The target is the mannitol-specific phosphotransferase enzyme IIA component, from bacteria.

Target sequence: MEIQKSLIKINQNFSNKEEAIKYCGSLLVDGGYVKPNYISAMIERDRELSVYMGNFIAIPHGTDESKKEVLKTGVAIVQVPRGVNFGTVENPKIATMLFGIAGIKEEHLELIQKISIFCADVDNVVKLADAQTIEEIAKYFEN

Starting nanobody: QVQLVESGGGLVQPGRSLRLSCAASGYTFVFLIMAWYRQAPGKQRELVASINVFGDTDYADSVKGRFTISRDNGKNTVYLQMNSLKPEDTAVYYCNVEDGSYWGQGTQVTVSS

The two are predicted to dock like this:
Amino acid sequence: MEIQKSLIKINQNFSNKEEAIKYCGSLLVDGGYVKPNYISAMIERDRELSVYMGNFIAIPHGTDESKKEVLKTGVAIVQVPRGVNFGTVENPKIATMLFGIAGIKEEHLELIQKISIFCADVDNVVKLADAQTIEEIAKYFEN
Amino acid sequence: QVQLVESGGGLVQPGRSLRLSCAASGYTFVFLIMAWYRQAPGKQRELVASINVFGDTDYADSVKGRFTISRDNGKNTVYLQMNSLKPEDTAVYYCNVEDGSYWGQGTQVTVSS
Repeated sequence: MEIQKSLIKINQNFSNKEEAIKYCGSLLVDGGYVKPNYISAMIERDRELSVYMGNFIAIPHGTDESKKEVLKTGVAIVQVPRGVNFGTVENPKIATMLFGIAGIKEEHLELIQKISIFCADVDNVVKLADAQTIEEIAKYFEN
Repeated sequence: QVQLVESGGGLVQPGRSLRLSCAASGYTFVFLIMAWYRQAPGKQRELVASINVFGDTDYADSVKGRFTISRDNGKNTVYLQMNSLKPEDTAVYYCNVEDGSYWGQGTQVTVSS
């Protein structure tokens, strides 16, 4: 499974996490990866348990029931250099990279593993957040 | 084919501690989230604690400060250290993973004087 450059967006800014999650979902809808109802499922999933993963990373994705809304496996990669808060004012959880996931069966697991391995090192997350081009981001996930 | 096996439950007196473990097999990738739930007789199953792939945690108010969730991604194993146990903690404890429908069979924790 390859990273699609059309699903990589740099220099995005959001007022809150719901805007950020909806943006990730809209990229997946527009790319033909999910049906529109997937967006509301992504919001619902975050409300059940936060999609903030630590290390300045959020991984928005749908509820288990929303698998029927997925048309093909893909990932939207959204760079937010100023950050977006997935926590509260008192306990902030700042994400600078968002990985919006649509997955069928086990196909997306290799991509999630690549993201997890790379982003386990916070210096690598900084490299992603500092990238100046889509091509720079894409190269980190090639192979 | 993912199998979740809980262990570490038992009968203990109030104020004592237990450590629960849940090992996943049949899965070679990392789970984004692992969690412990519990269900007491006549009550709905409730979230106790969750831990995300990079260590971000969340706890039910009733267990904050007494329980600690942790995970070992190399072993696909999640732990629940339960300190200062109360009779109200009596329940079957289940582990669950975020991607879904995978639940363990549960381990009984009974706290009685």

Everything below about structure or binding strength is computed: the complexes are predicted models, and each change is judged from those models, not from a measurement.

## Round 1: positions 27 and 53

True or false: changing tyrosine 27 to tryptophan and valine 53 to leucine strengthens binding to the target, with the starting nanobody as the reference?

True, binding is predicted to improve. Both residues sit in binding loops, 27 in the first and 53 in the second, counting straight along the chain. Tyr27 packs against the target's Leu109, and Trp27 reaches the target's Glu106 as well. Val53 touches only the target's Met53, while Leu53 adds Ser116. Larger side chains probably cover more of the surface here, though the two changes aren't separated. Both join the reference.

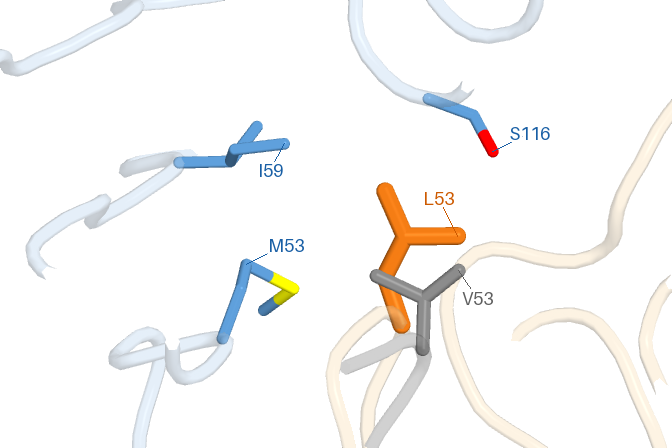
Valine 53 to leucine beside the target's Met53, Ile59 and Ser116, with the old side chain gray, the new one orange and the target's residues blue. Dashes in these pictures mark polar contacts in a single prediction; only those that persist from model to model count as bonds in the text.

## Round 2: positions 29 and 52

How would you tag the variant with phenylalanine 29 to arginine and asparagine 52 to phenylalanine: better, worse or tie?

Worse, and by a wide margin in the prediction. In the first loop, Phe29 packs on the target's Leu109, Glu110 and Gln113. Arg29 keeps Leu109 and gains a salt bridge with Glu110. In the second loop, Asn52's side chain hydrogen-bonds to the backbone of the target's Ser50 and Tyr52. Phe52 packs on Leu49, Ser50 and Met53 instead, and its nonpolar side chain can't replace those bonds. That may be the cost, but the pair was tried together. The reference stays put.

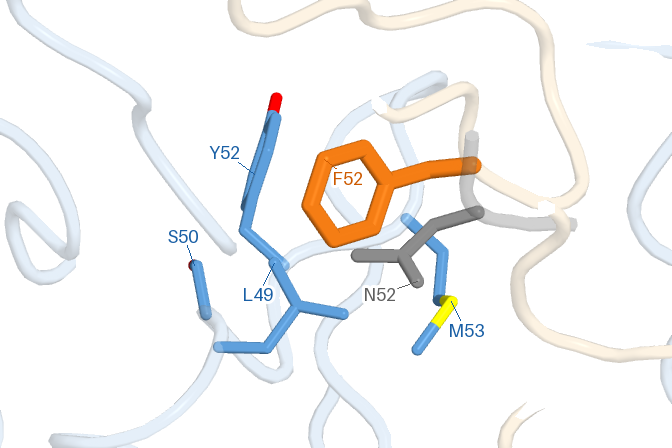
Asparagine 52 to phenylalanine, with the target's Leu49, Ser50, Tyr52 and Met53.

## Round 3: position 29

Can you tell me whether binding gets better or worse with phenylalanine 29 to tyrosine?

Worse, most likely, and the predicted drop is large. Phe29 lies against the target's Leu109, Glu110 and Gln113. With Tyr29, the model doesn't settle on a reliable placement, so there are no new contacts to compare. The two side chains differ by a single hydroxyl group, and nothing here shows why that should cost so much. Phe29 remains in the reference.

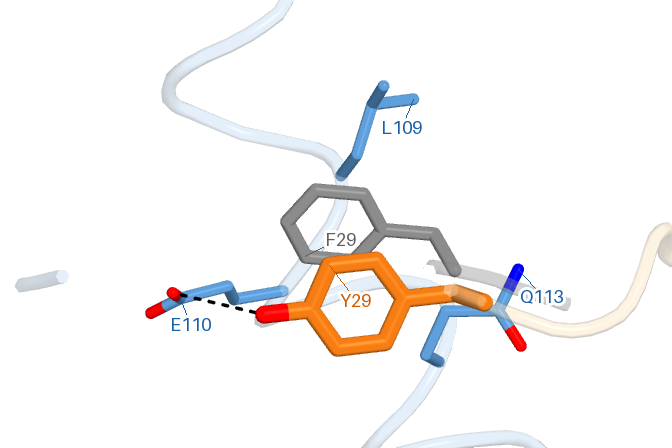
Phenylalanine 29 to tyrosine, with the target's Leu109, Glu110 and Gln113.

## Round 4: positions 32 and 50

So if I introduce leucine 32 to phenylalanine and serine 50 to valine, does binding go down?

Yes, it is expected to drop sharply. Leu32, in the first loop, packs on the target's Met53, Ile59 and His61. Ser50, at the second loop, makes only marginal contact with the target's Leu49. The variant gives no trustworthy interface to read. Phenylalanine is bulkier than leucine and may not fit the same pocket, but the valine came along too, so the blame can't be assigned. The reference is unchanged.

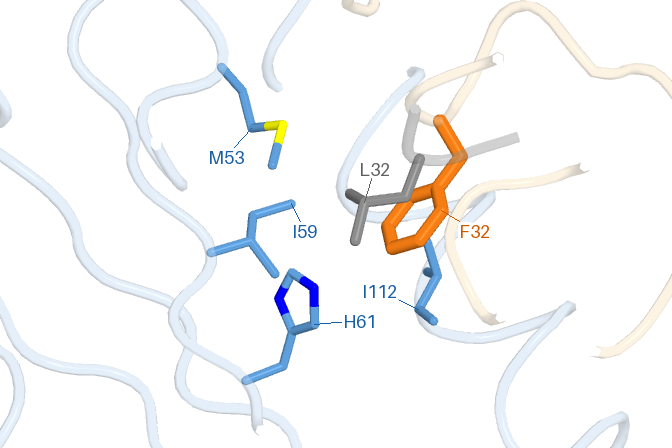
Leucine 32 to phenylalanine, with the target's Met53, Ile59, His61 and Ile112.

## Round 5: position 54

True or false: phenylalanine 54 to asparagine strengthens binding to the target?

False; binding is predicted to get much weaker. Phe54, in the second loop, packs on the target's Met53, Gly54, Asn55, Ile57, Ser116, Cys119 and Ala120, and its backbone hydrogen-bonds with Met53's. Asn54 keeps only Gly54 and gains a side-chain hydrogen bond to the backbone of Asn55. The whole binder also shifts on the target. A small polar side chain probably can't fill the space that the aromatic ring occupies. Phe54 stays.

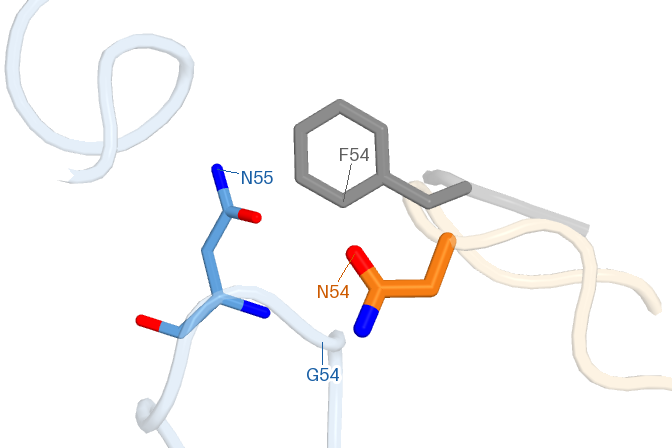
Phenylalanine 54 to asparagine near the target's Gly54 and Asn55, with the old binder laid onto the new pose.

## Round 6: positions 98 and 100

How would you tag glutamate 98 to proline together with glycine 100 to lysine: better, worse or tie?

Better, according to the prediction. Both positions are in the third loop, and in the reference neither makes a steady contact with the target. Pro98 now packs on the target's Leu49, while Lys100 only grazes Lys105. Between them, Asp99 also comes to pack on the target's His61. Trading a charged side chain for a nonpolar one beside a leucine is a plausible gain, but lysine's share is unknown. Both changes go into the reference.

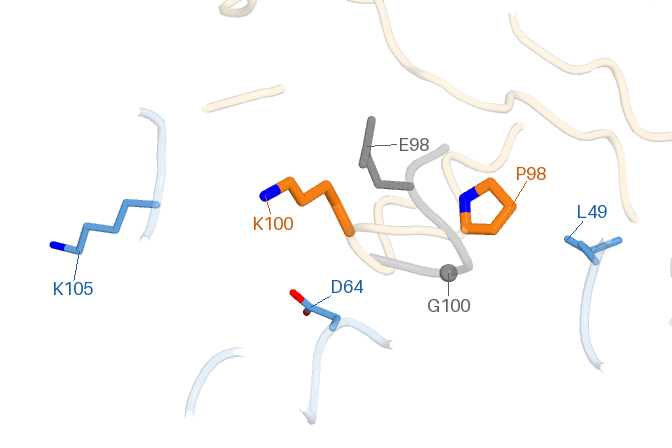
Glutamate 98 to proline and glycine 100 to lysine near the target's Leu49, Asp64 and Lys105, with the old binder laid onto the new pose.

## Round 7: position 29

Can you tell me whether phenylalanine 29 to tyrosine, tried now on the updated reference, makes binding better or worse?

Better, most likely. Tyr29 packs on the target's Leu109 and Glu110, just as Phe29 does in this reference, so the contacts don't explain the gain. The same change looked poor in round 3, before Pro98 and Lys100 were present. The lesson is that a verdict on one residue belongs to the background it was tested in. Tyr29 enters the reference.

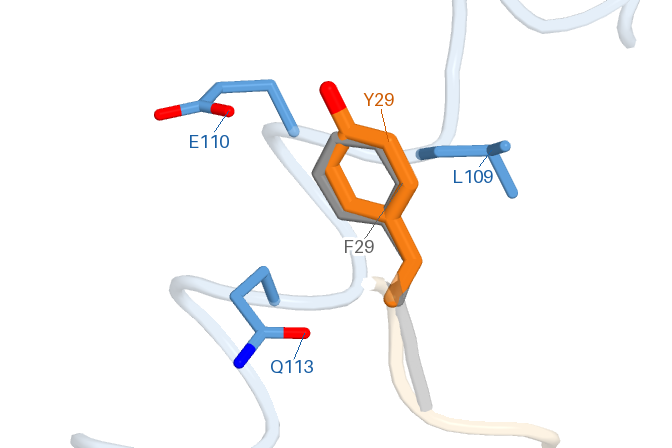
Phenylalanine 29 to tyrosine, with the target's Leu109, Glu110 and Gln113.

## Round 8: positions 32 and 55

So if I introduce leucine 32 to tyrosine and glycine 55 to valine, does binding go down?

Yes, the model expects a steep drop. Leu32 packs on the target's Met53, Ile59, His61 and Ile112; Tyr32 keeps Ile112, picks up Leu109 and loses the rest. Gly55, in the second loop, shares a backbone hydrogen bond with Met53, and Val55 has no steady contact at all. Tyrosine's larger, more polar side chain may suit this greasy patch poorly, but the two changes can't be told apart. Neither is kept.

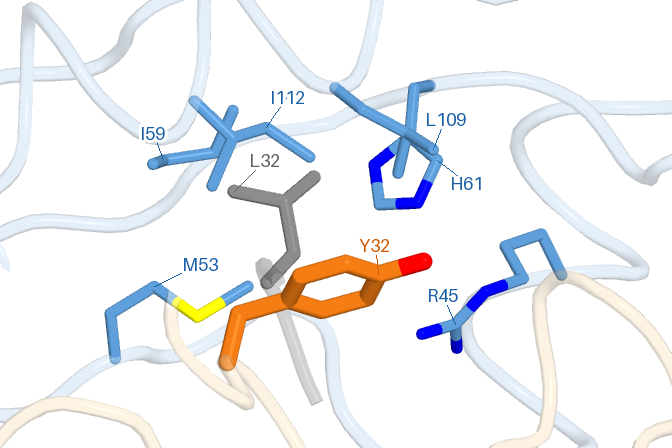
Leucine 32 to tyrosine, with the target's Arg45, Met53, Ile59, His61, Leu109 and Ile112.

## Round 9: positions 30 and 54

True or false: valine 30 to threonine with phenylalanine 54 to glutamine strengthens binding?

False; a much weaker complex is predicted. In the reference, Val30's backbone hydrogen-bonds to the target's Gln113, and Phe54 covers a broad patch from Met53 to Ile57 and from Ile115 to Ala120. Neither replacement is placed reliably. Glutamine is polar and lacks an aromatic ring, so it is probably a poor stand-in for Phe54, though threonine's effect is not isolated. The reference holds.

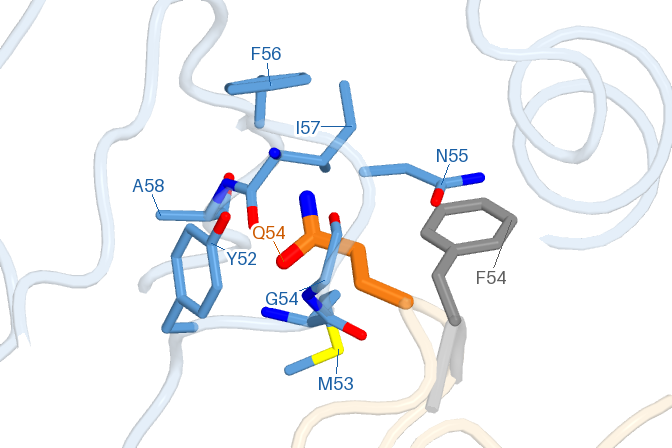
Phenylalanine 54 to glutamine, the variant laid onto the earlier design's pose, with the target's Tyr52, Met53, Gly54, Asn55, Phe56, Ile57 and Ala58.

## Round 10: position 56

How would you tag aspartate 56 to glycine: better, worse or tie?

Worse, with a large predicted loss. Asp56, in the second loop, forms a salt bridge with the target's Lys93, packs on Lys93 and Tyr52, and shares a backbone hydrogen bond with Met53. Gly56 has no steady contact, and neighboring Asn52 and Gly55 each lose a hydrogen bond too. Glycine has no side chain to offer the positive lysine, which likely accounts for much of the loss. Asp56 stays.

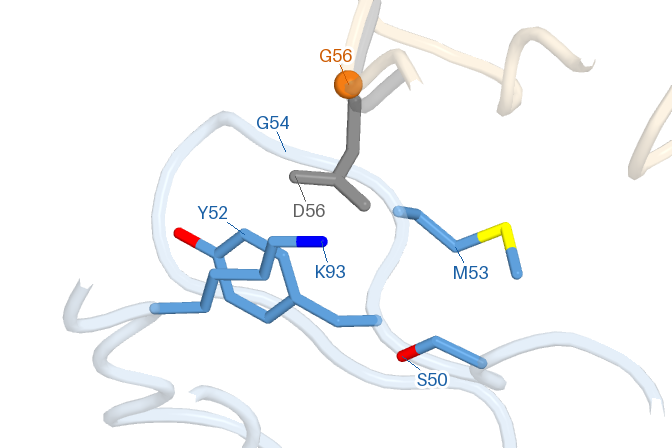
Aspartate 56 to glycine, with the target's Ser50, Tyr52, Met53, Gly54 and Lys93.

## Round 11: positions 54 and 99

Can you tell me whether phenylalanine 54 to leucine plus aspartate 99 to glutamine makes binding better or worse?

Worse, most likely, and by a lot. Phe54 supplies the broad packing described in round 9. Asp99, in the third loop, forms a salt bridge with the target's Arg45 and both hydrogen-bonds to and packs on His61. Neither new side chain has a dependable position. Glutamine is uncharged, so it can't pair with Arg45 as aspartate does; how much that matters next to the leucine is unclear. Both original residues remain.

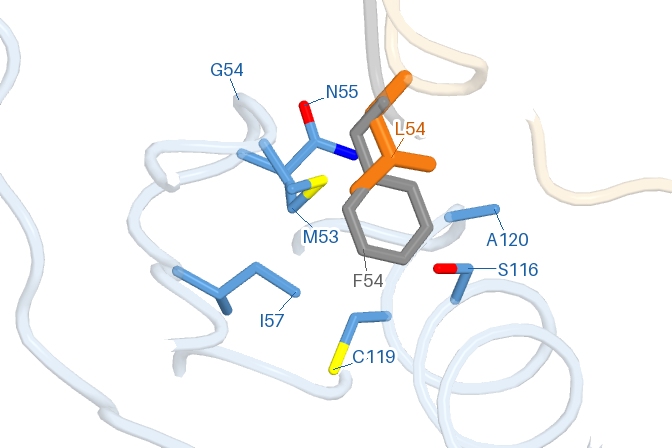
Phenylalanine 54 to leucine, with the target's Met53, Gly54, Asn55, Ile57, Ser116, Cys119 and Ala120.

## Round 12: positions 29 and 32

So if I introduce tyrosine 29 to phenylalanine and leucine 32 to isoleucine, does binding go down?

Yes, a large drop is predicted. Phe29 keeps the target's Leu109 but loses Glu110. Ile32 keeps Met53 and Ile112 but loses Ile59 and His61. Undoing round 7 should cost something by itself; the size of this loss suggests that isoleucine adds to it, perhaps because its branching differs from leucine's. The reference keeps Tyr29 and Leu32.

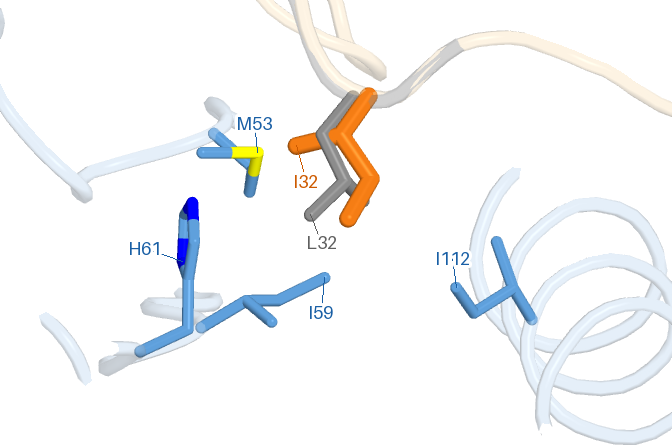
Leucine 32 to isoleucine, with the target's Met53, Ile59, His61 and Ile112.

## Round 13: positions 30 and 50

True or false: valine 30 to histidine with serine 50 to leucine strengthens binding to the target?

False; binding is predicted to be far weaker. Yet His30 keeps the backbone hydrogen bond to the target's Gln113, and its side chain adds hydrogen bonds to, and packing on, Gln113 and Ser116. Leu50 still only brushes Leu49. Elsewhere, Asn52 loses its bond to Ser50's backbone, and Phe54 loses Ile115. These modest losses don't clearly explain so large a fall, and added contacts evidently don't guarantee a gain. No change is kept.

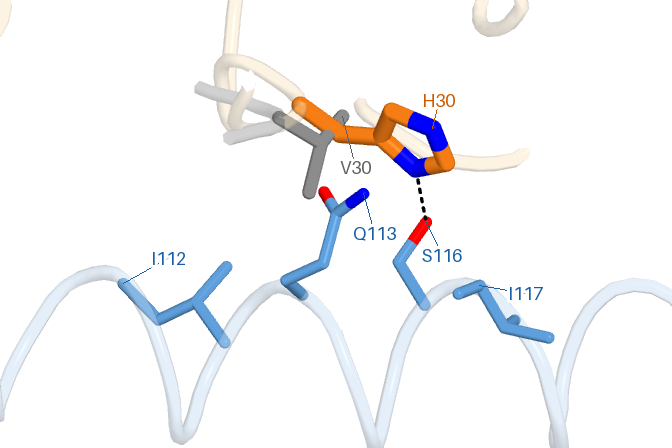
Valine 30 to histidine, with the target's Ile112, Gln113, Ser116 and Ile117.

## Round 14: positions 54 and 55

How would you tag phenylalanine 54 to methionine with glycine 55 to leucine: better, worse or tie?

Worse, again by a wide predicted margin. Met54 still packs on the target's Met53, Asn55, Ile57, Ser116 and Cys119, but loses Gly54, Ile115 and Ala120. Backbone hydrogen bonds with Met53 disappear at both positions, and Leu55 finds no steady contact. Methionine is nonpolar but not aromatic, so it may fill the site less well; leucine 55 could be equally to blame. The reference stands.

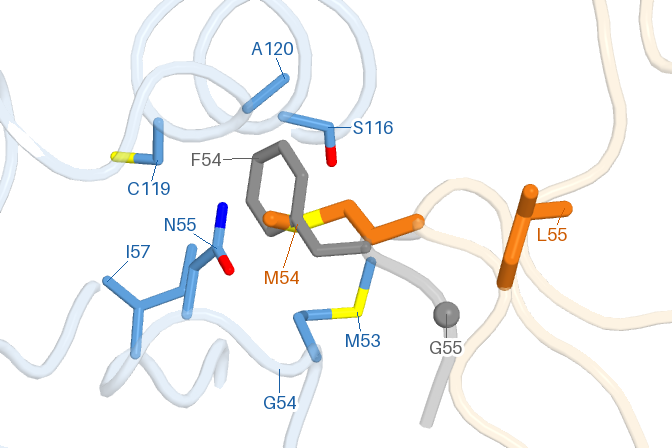
Phenylalanine 54 to methionine and glycine 55 to leucine, with the target's Met53, Gly54, Asn55, Ile57, Ser116, Cys119 and Ala120.

## Round 15: position 54

Can you tell me whether phenylalanine 54 to threonine makes binding better or worse?

Worse, most likely, and severely so. Thr54 keeps the backbone hydrogen bond with the target's Met53 and adds one from its side chain to that backbone. It still packs on Met53, Gly54 and Asn55, but gives up Ile57 and the whole helix patch of Ile115, Ser116, Cys119 and Ala120. Threonine is probably too small to reach both sides of the site. Phe54 is retained.

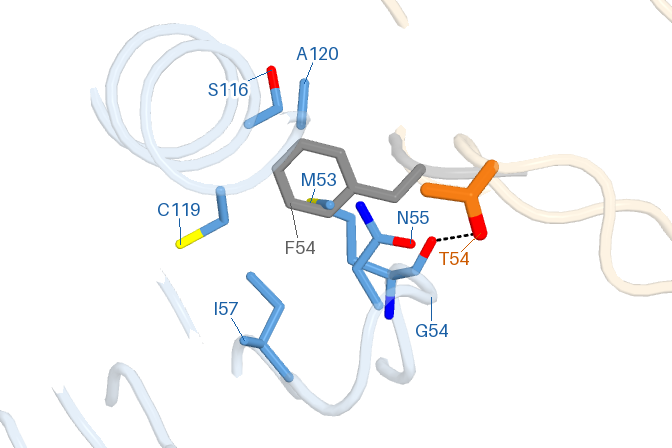
Phenylalanine 54 to threonine, with the target's Met53, Gly54, Asn55, Ile57, Ser116, Cys119 and Ala120.

## Round 16: positions 54 and 99

So if I introduce phenylalanine 54 to leucine and aspartate 99 to tyrosine, does binding go down?

Yes, a large fall is expected. The reference has Phe54 in its broad patch and Asp99 paired with the target's Arg45 and bonded to His61. The variant's side chains are not confidently placed at either position. Tyrosine, like the glutamine of round 11, lacks the negative charge that Arg45 meets in the reference, but leucine 54 is again present, so the causes stay tangled. Nothing carries forward.

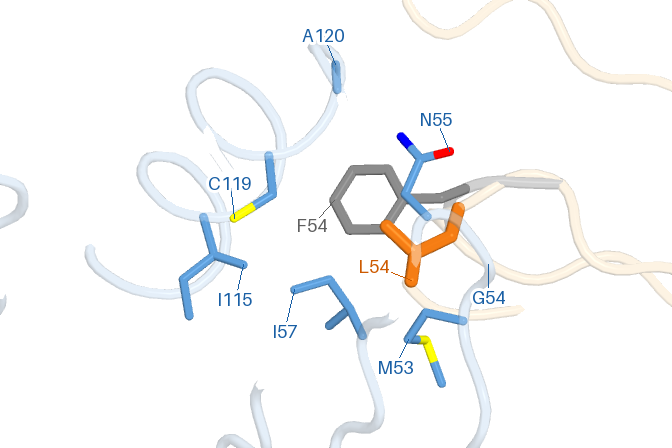
Phenylalanine 54 to leucine, the variant laid onto the earlier design's pose, with the target's Met53, Gly54, Asn55, Ile57, Ile115, Cys119 and Ala120.

## Round 17: position 54

True or false: phenylalanine 54 to isoleucine strengthens binding?

False; the prediction is for much weaker binding. Ile54 packs on the target's Met53, Asn55 and Ile57 but loses the helix residues and the backbone hydrogen bond with Met53. Lys100 gains a salt bridge with the target's Asp64, which doesn't rescue the design. Isoleucine is nonpolar, so greasiness alone seems insufficient; the size of the aromatic ring probably matters. The reference keeps Phe54.

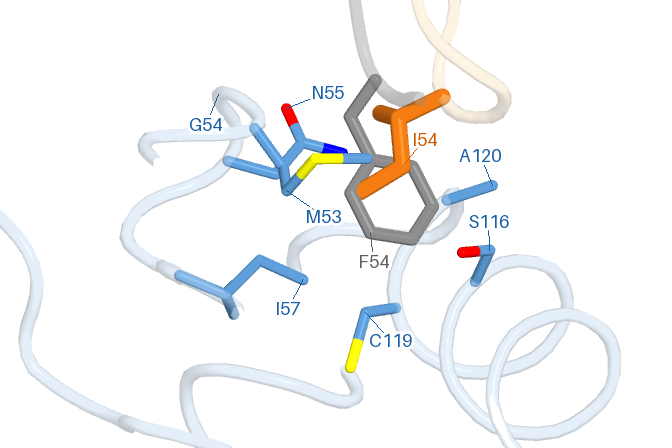
Phenylalanine 54 to isoleucine, with the target's Met53, Gly54, Asn55, Ile57, Ser116, Cys119 and Ala120.

## Round 18: positions 33 and 54

How would you tag isoleucine 33 to proline with phenylalanine 54 to isoleucine: better, worse or tie?

Worse, by a large predicted margin. Ile33, in the first loop, packs on the target's Leu49; Pro33 touches Met53 instead. Ile54 keeps only Gly54 and Asn55, and the binder shifts on the target. Round 17 already shows isoleucine 54 faring badly alone, so proline's own effect can't be read here. The reference is unchanged.

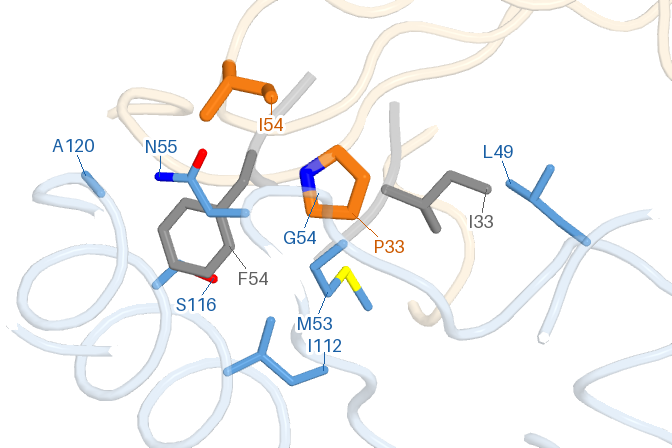
Isoleucine 33 to proline and phenylalanine 54 to isoleucine, with the target's Leu49, Met53, Gly54, Asn55, Ile112, Ser116 and Ala120.

The best design overall is the one reached in round 7, predicted to be far better than the start. It carries Trp27, Tyr29, Leu53, Pro98 and Lys100.

Best design: QVQLVESGGGLVQPGRSLRLSCAASGWTYVFLIMAWYRQAPGKQRELVASINLFGDTDYADSVKGRFTISRDNGKNTVYLQMNSLKPEDTAVYYCNVPDKSYWGQGTQVTVSS

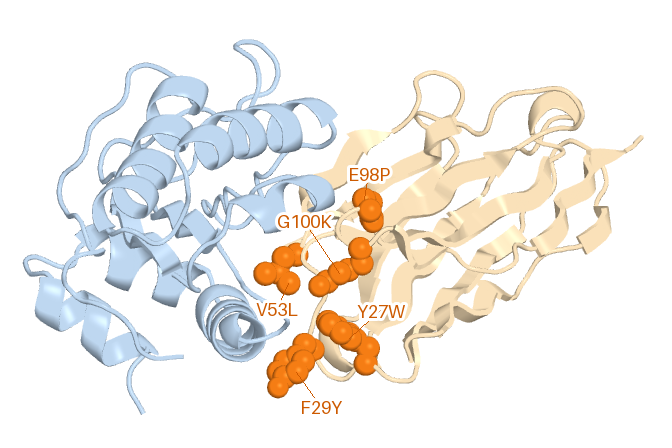
The whole final complex, with the target pale blue, the binder pale orange and the side chains that differ from the start as orange spheres.

## What this target wants from a binder

The predictions favor a large aromatic side chain at position 54 above all. Phe54 bridges the target's loop from Met53 to Ile57 and its helix from Ile115 to Ala120, and asparagine, threonine and isoleucine each fail there alone. Avoid small or polar replacements, and don't assume that another greasy residue will do.

Position 56 favors a negative charge facing the target's Lys93; glycine loses it. Asp99 appears to play a similar part with Arg45, but it was only changed alongside Phe54, so that lesson is tentative. So is the case for leucine at 32, asparagine at 52 and glycine at 55, where every replacement came with a second change.

Around Leu109, the predictions favor aromatic residues at 27 and 29, with tyrosine at 29 helping only once Pro98 and Lys100 are in place. Leu53 and Pro98 offer nonpolar contacts to Met53 and Leu49, though each arrived with a partner. When the background changes, an earlier verdict is worth testing again.